Side-chain changes in a nanobody against 12919_t:CDS:1

Target, 12919_t:CDS:1 from Gigasporaceae: MSYEWQAPKEGEVRSPCPALNAMANHGYLPRDGKGITPKQLFEALQKTFNEDTLLAMFQVAGCFTLYGKWFAGKISLEDLHKHGNLEHDVSLCHVDSALGENWVVKKDLVDQLIANAIDGKIKSESLINTFRARYLDSKKNNPDFTFGRFQVQLASGEYSLFLNIIGANTNKEVDTRIAEMFFHEERLADEWTRPDSSVSLPTILGTNNEISKIMNEEIKKLTS

Starting nanobody, numbered sequentially along the chain: QVQLQESGGGLVQAGGSLRLSCAASGRTLGIFLMGWFRQAPGTEREFVAAIDVFFGGTYYADSVKGRFTISIDKAKNTVYLQMNSLKPEDTAVYYCAAMSPTSGDAEFDYWGQGTQVTVSS

Computed backbone of the complex, before any changes:
């Protein structure tokens, strides 16, 4: 099987997570998005993103534990549509589950993220500015709005993963072309390179801690 | 490779308690789940309990819920099965098992030698 990008075909399933979708679109995971074992996910994370053993295992365990799939022995990307586990309100590029299909990329939301680029790059500040706008929109327009401490950790963790993996070789700054392809097409751009050094769990948690503090400060401002 | 060593089995009267231990050694960093299975003579091996090493999520067979508790001491790489309110039906060889991404697809791939639990009426 080649690792060239292909859009999902009819009957193939995808998730709210652009990284998982990109792996399926490139064939690092089953292209149909179905029947993914812990071993397949672990190996895909290491092969695609150069995650170290601890980080890859942490993500696999989170996925299988939160969705109760250890005994089924496999998970499908559509299982991740379930609101409140890994999927959450205030996504960068997907609508809240109460407002529509949370696994479908919305081009206007990607455009909003790209508009927050600084000197042609998506950085931590770009993500926080996008979060601020999306939080206010969700709070105003989503009758089932939920964004507490657990969701802060999920969202800030996702930002940390994006910055440290997609931005690994570029100092946590991602060129807008690479970011747009990643979020809009769920595609790894040809000019993007796999992290030169393995990405560690402590690195992800460290950046996650920094971002979650800022995110909590922003929420406090927005709700005071 | 992962090596699993059970201990704590024995003979106990109905209504009693036992605590099984399973010490893991070797390449233990690569373990997702640890758990317990049991097998009585003439039966298939059955799931008893498991614990997720990272988040502490626990899973129990219906036959043992409320009576058995699985726990982990990460510092010692040791999993415990506290068995309370034991019944003659709990009599079996209890096997420790571990699931790893490097040893097989979505199955418990490492097994201990087993420890006998006998519950007398």
């Amino acid at each position: 099987m080649s690792y060239e990008w292909q859009a999902p075909k009819e009957g193939e399933v995808r998730s709210p997570c652009p990284a998982l979708n990109a792996m399926a679109n490139h064939g690092y995971l089953p292209r149909d998005g179905k029947g993914i074992t812990p071993k397949q996910l672990f190996e895909a994370l290491q092969k695609t993103f150069n995650e170290d053993t601890l980080l890859a295992m942490f993500q696999v365990a989170g996925c299988f534990t939160l969705y109760g799939k250890w005994f089924a022995g496999k998970i499908s990307l559509e299982d991740l549509h379930k609101h409140g586990n890994l999927e959450h309100d205030v996504s960068l590029c997907h609508v809240d589950s109460a407002l529509g299909e949370n696994w479908v990329v919305k081009k206007d939301l990607v455009d909003q993220l790209i508009a927050n680029a600084i000197d042609g790059k998506i950085k931590s500040e770009s993500l926080i500015n996008t979060f601020r706008a999306r939080y206010l929109d969700s709070k105003k327009n989503n009758p089932d709005f939920t964004f507490g401490r657990f969701q802060v950790q999920l969202a800030s963790g996702e930002y940390s993963l994006f910055l440290n993996i997609i931005g690994a070789n570029t100092n946590k700054e991602v060129d807008t072309r690479i970011a747009e392809m990643f979020f809009h097409e769920e595609r790894l751009a040809d000019e993007w390179t796999r992290p030169d050094s393995s990405v560690s769990l402590p690195t992800i948690l460290g950046t996650n801690n920094e971002i979650s503090k800022i995110m909590n400060e922003e929420i406090k401002k927005l709700t005071s | 490779q992962v090596q699993l060593q059970e201990s704590g089995g024995g003979l106990v009267q109905a209504g009693g308690s036992l605590r099984l231990s399973c010490a893991a050694s070797g390449r233990t960093l690569g373990i997702f789940l640890m758990g317990w299975f049991r097998q009585a003579p003439g039966t298939e091996r059955e799931f008893v309990a498991a614990i997720d090493v990272f988040f502490g999520g626990t899973y129990y067979a219906d036959s043992v819920k409320g009576r058995f508790t699985i726990s982990i001491d990460k510092a010692k790489n040791t999993v415990y099965l506290q068995m309370n309110s034991l019944k003659p039906e709990d009599t079996a060889v209890y096997y420790c098992a571990a699931m790893s991404p490097t040893s097989g697809d979505a199955e418990f791939d490492y097994w201990g030698q087993g420890t006998q639990v006998t519950v007398s009426s």

All structures were computer models, and the effects on binding were predicted from them rather than measured.

1. The first change was M99Y in the binder's CDR3, where the methionine lay against target W70. It was predicted to destabilize the complex severely, and M99 stayed. The variant could not be placed reliably on the target, so its contacts were unknown. Possibly the starting loop accommodated a flexible chain more easily than a rigid ring.

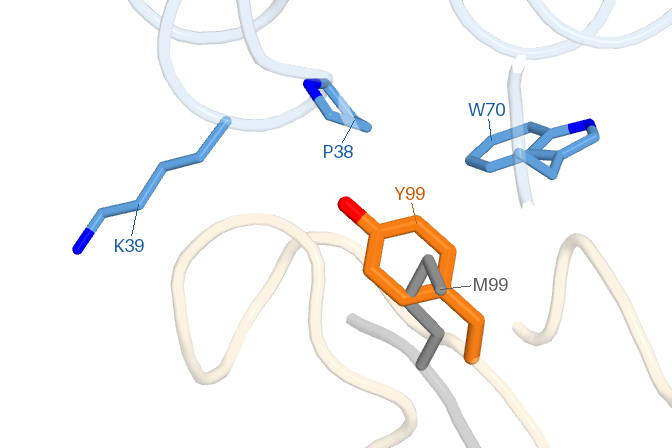
M99Y near target P38, K39 and W70, with the old side chain in gray, the new one in orange and target residues in blue. The close-ups each come from a single predicted structure, whose polar contacts are dashed; the text follows the consensus of the predictions, so the two can differ.

2. G57K added a side chain at a CDR2 position that had no consistent contact with the target. Predicted affinity was much higher, and the change was carried forward. K57 rested against target T65, which binder F55 now reached as well. The lysine's long hydrocarbon stem probably helped cover the threonine while leaving its charge in water.

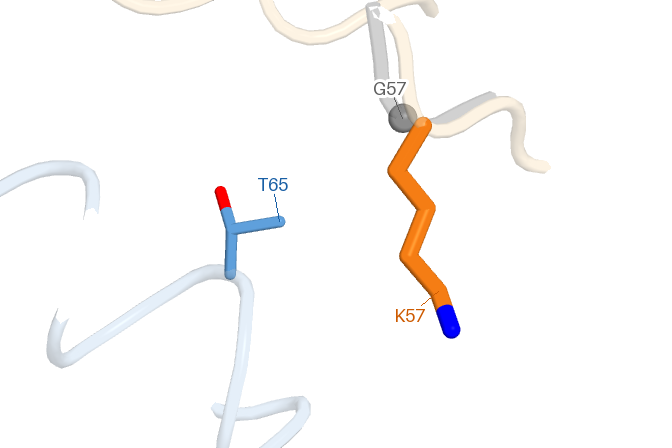
G57K beside target T65.

3. L33F replaced a CDR1 leucine that touched target W70. The variant underperformed the best design so far by a wide margin in silico and was dropped. No dependable bound arrangement emerged, leaving only the inference that a phenyl ring was too bulky for the space beside the tryptophan.

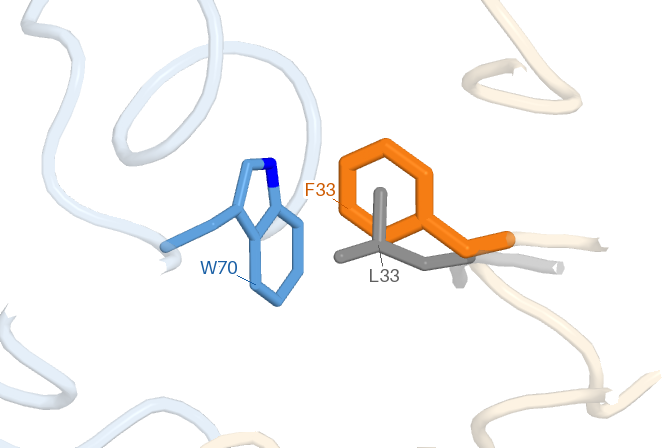
L33F beside target W70.

4. Y59W exchanged a CDR2 tyrosine that lay against target W70 and F71. The change was predicted to be harmless but no improvement, so Y59 stayed. The tryptophan kept both aromatic neighbors and extended to target T65, suggesting that tyrosine already supplied most of the useful packing.

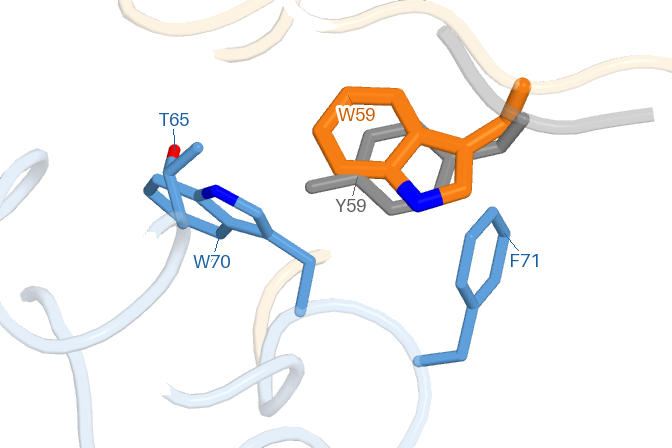
Y59W with target T65, W70 and F71.

5. P101D put an acidic residue in place of a CDR3 proline that contacted target F42 and M57. Predicted affinity was essentially unchanged, and the proline was retained. Aspartate met the same residues, while binder Y59 lost contact with target W70. Tolerance of a charge beside these nonpolar groups suggested a partly exposed position.

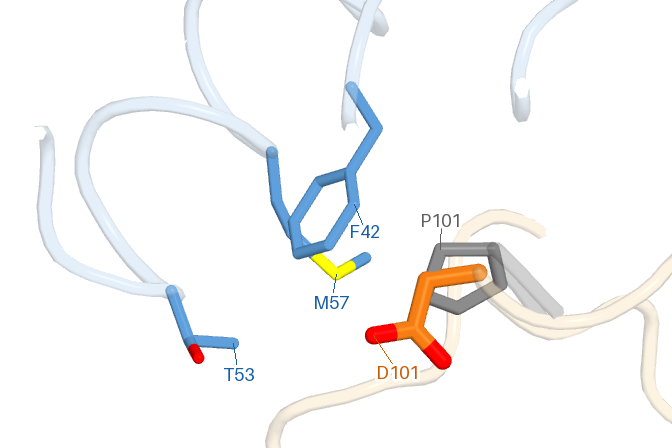
P101D with target F42, T53 and M57.

6. L29S shortened a CDR1 residue that only grazed target M57. In silico the variant ran level with the best design so far, and it was not adopted. Serine brushed target T53 and M57. The leucine had probably buried too little surface in this design to be missed.

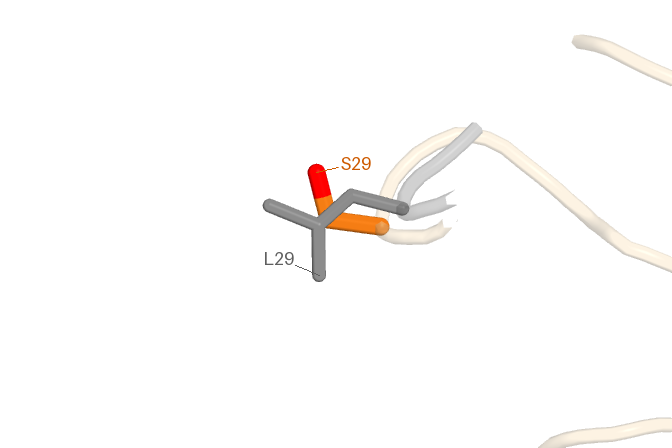
L29S, with no target residue close enough to be drawn.

7. F54I removed a CDR2 ring that sat among target L54, M57, F58 and A61. This was expected to hurt binding, and the phenylalanine stayed. Isoleucine held on to target M57 and A61 but no longer reached L54 or F58. The broad ring seemed necessary to span this hydrophobic helix face.

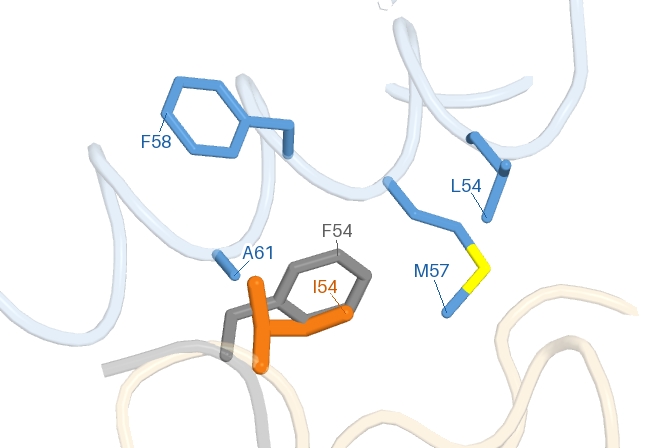
Binder F54I with target L54, M57, F58 and A61.

8. L33I swapped the leucine against target W70 for its isomer. Predicted affinity was much lower, so L33 remained. Isoleucine still touched W70, although binder Y59 no longer did. That loss had been tolerated with P101D, so the contacts did not explain the drop. Branching closer to the backbone may have disturbed the local fit.

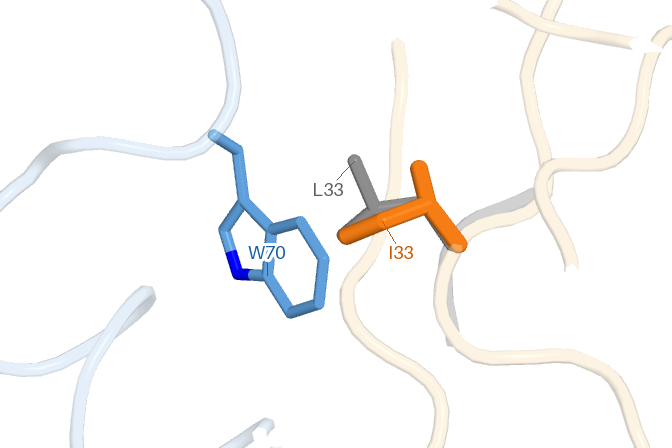
L33I beside target W70.

9. P101V returned to the proline next to target F42 and M57. The change was predicted to stabilize the complex and joined G57K in the best design so far. Valine kept the same partners, binder L29 settled against target T53, and binder Y59 parted from target W70. Removing the proline may have let the loops seat differently, with valine maintaining a nonpolar surface.

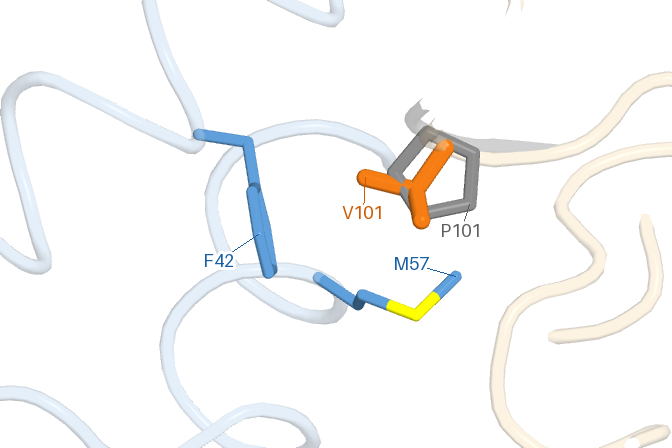
P101V with target F42 and M57.

10. M99Y again replaced the methionine touching target W70, now in the G57K/P101V design. It was predicted to be neutral, and M99 was kept. Tyrosine contacted target W70 and P38, while binder A106 lost P38, perhaps an even trade. The contrast with the first variant suggested that the intervening changes had made room for the ring, though neither was tested alone with it.

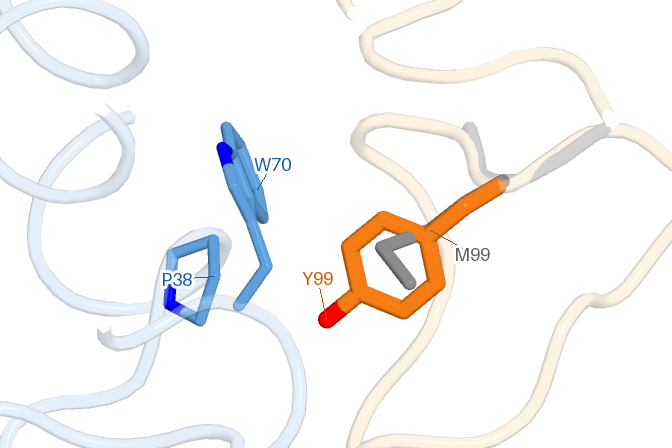
M99Y with target P38 and W70.

11. F108I altered a CDR3 phenylalanine that made only glancing contact with target F71. It was predicted to be very harmful and was discarded. Isoleucine had no lasting contact with the target. Binder F32 lost target A61 and binder A106 lost target P38, although binder Y59 regained target W70. These scattered shifts suggested that F108 supported the binding loops from within the nanobody.

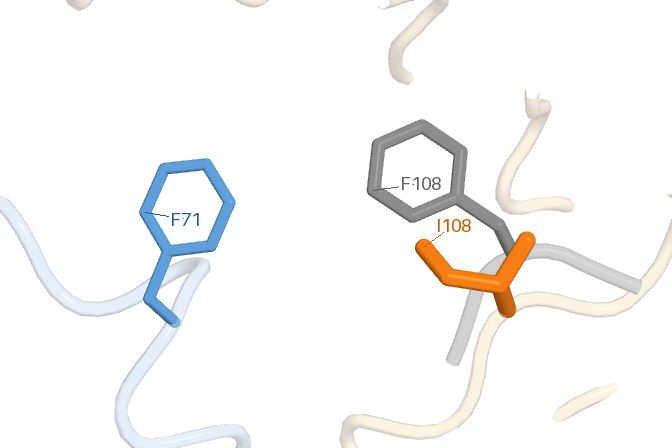
F108I near target F71.

12. G30L gave a side chain to a CDR1 glycine that skimmed target M57. The variant outperformed the best design so far in silico and replaced it. Leucine touched target T53 and M57 only lightly, while binder F32 gained target P38 and binder F55 lost target T65. The benefit may have been indirect, from restricting a flexible backbone.

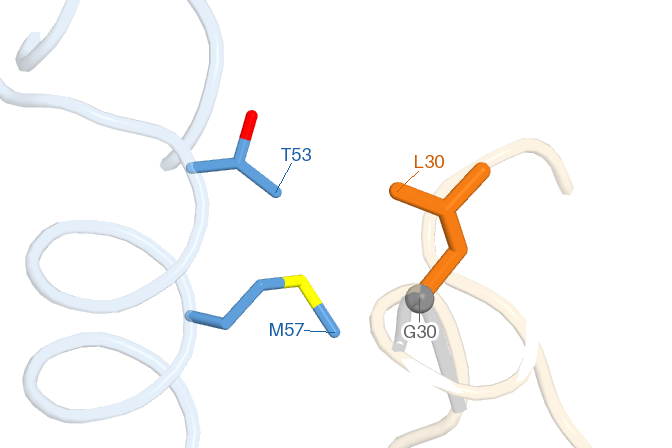
G30L near target T53 and M57.

13. L30V shortened that leucine at the fringe of target T53 and M57. It was expected neither to help nor to hurt, and L30 stayed. Valine made the same faint contacts, consistent with the absence of glycine mattering more than side-chain length.

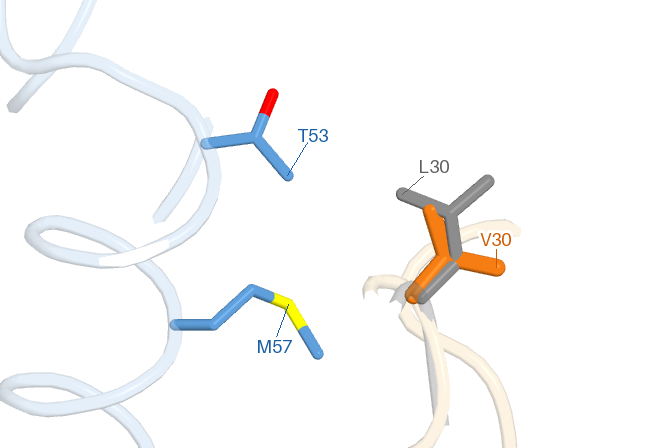
L30V near target T53 and M57.

14. L30Y placed an aromatic ring where the leucine brushed target T53 and M57. Predicted affinity held about steady, so leucine was again retained. Tyrosine made fuller contact with T53, but extra coverage at this edge apparently added little.

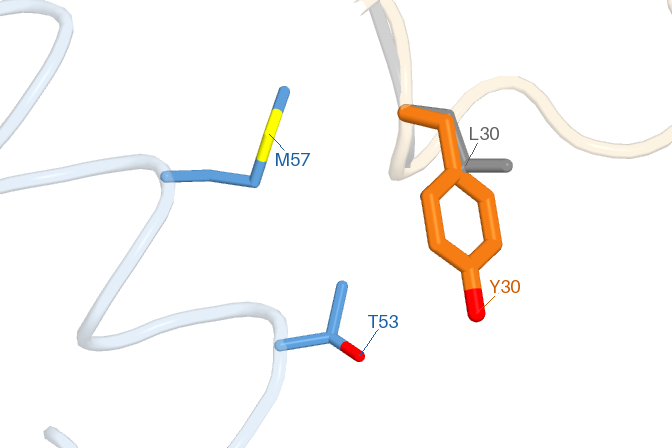
L30Y near target T53 and M57.

15. V101S put a small polar residue in place of the valine against target F42 and M57. The change was predicted to be harmless, with no gain, and V101 stayed. Serine preserved both contacts, so hydrophobicity alone probably did not explain valine's earlier benefit. Release from proline's constraint may have mattered, offset in aspartate by its charge, but the contacts could not settle this.

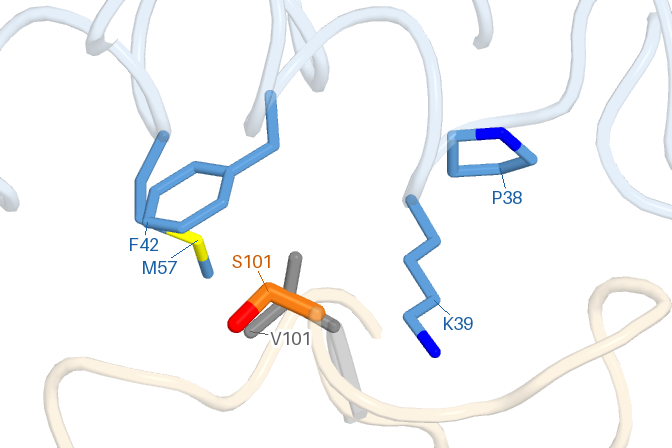
V101S with target P38, K39, F42 and M57.

The best design overall carried G30L/G57K/P101V. It far outperformed the starting nanobody in silico, and its interface was modelled with confidence.

Final sequence: QVQLQESGGGLVQAGGSLRLSCAASGRTLLIFLMGWFRQAPGTEREFVAAIDVFFGKTYYADSVKGRFTISIDKAKNTVYLQMNSLKPEDTAVYYCAAMSVTSGDAEFDYWGQGTQVTVSS

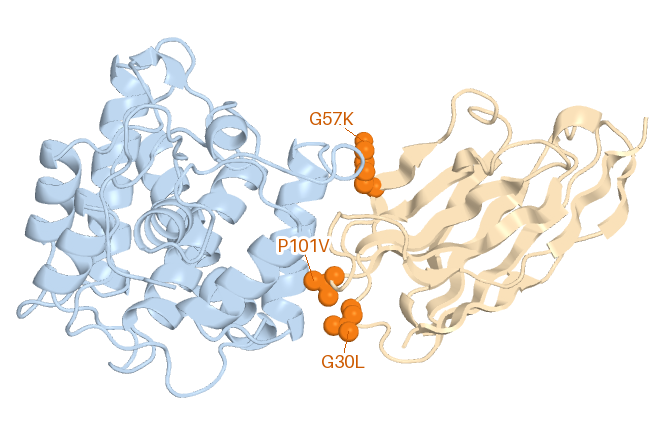
The final complex, with the target in pale blue, the binder in pale orange and the G30L/G57K/P101V side chains as orange spheres.

The predictions favored a largely nonpolar, aromatic binder surface over the target's helices and its W70 and F71 loop. Binder F32, F54 and F55 covered the helix face from target L54 to G62, and at binder position 54 the ring was preferred to isoleucine. Binder F32, L33, F47, Y59 and M99 gathered around target W70 and F71, while binder D52 hydrogen-bonded to target T65 and binder A106 met target P38 and G73. F32, F47, D52, F55 and A106 were never varied, so their importance rested on contacts alone.

The predicted gains came from replacing glycines and a proline around that core. The models favored lysine at binder position 57, within reach of target T65; leucine, valine or tyrosine rather than glycine at 30; and valine, or about equally serine, at 101 beside target F42 and M57. Larger rings at binder positions 59 and 99 brought no advantage, and tyrosine at 99 was tolerated only in a later design. Above all, the predictions favored keeping L33 and F108, avoiding phenylalanine or isoleucine at 33 and isoleucine at 108, where even one hydrophobic side chain could not stand in for another.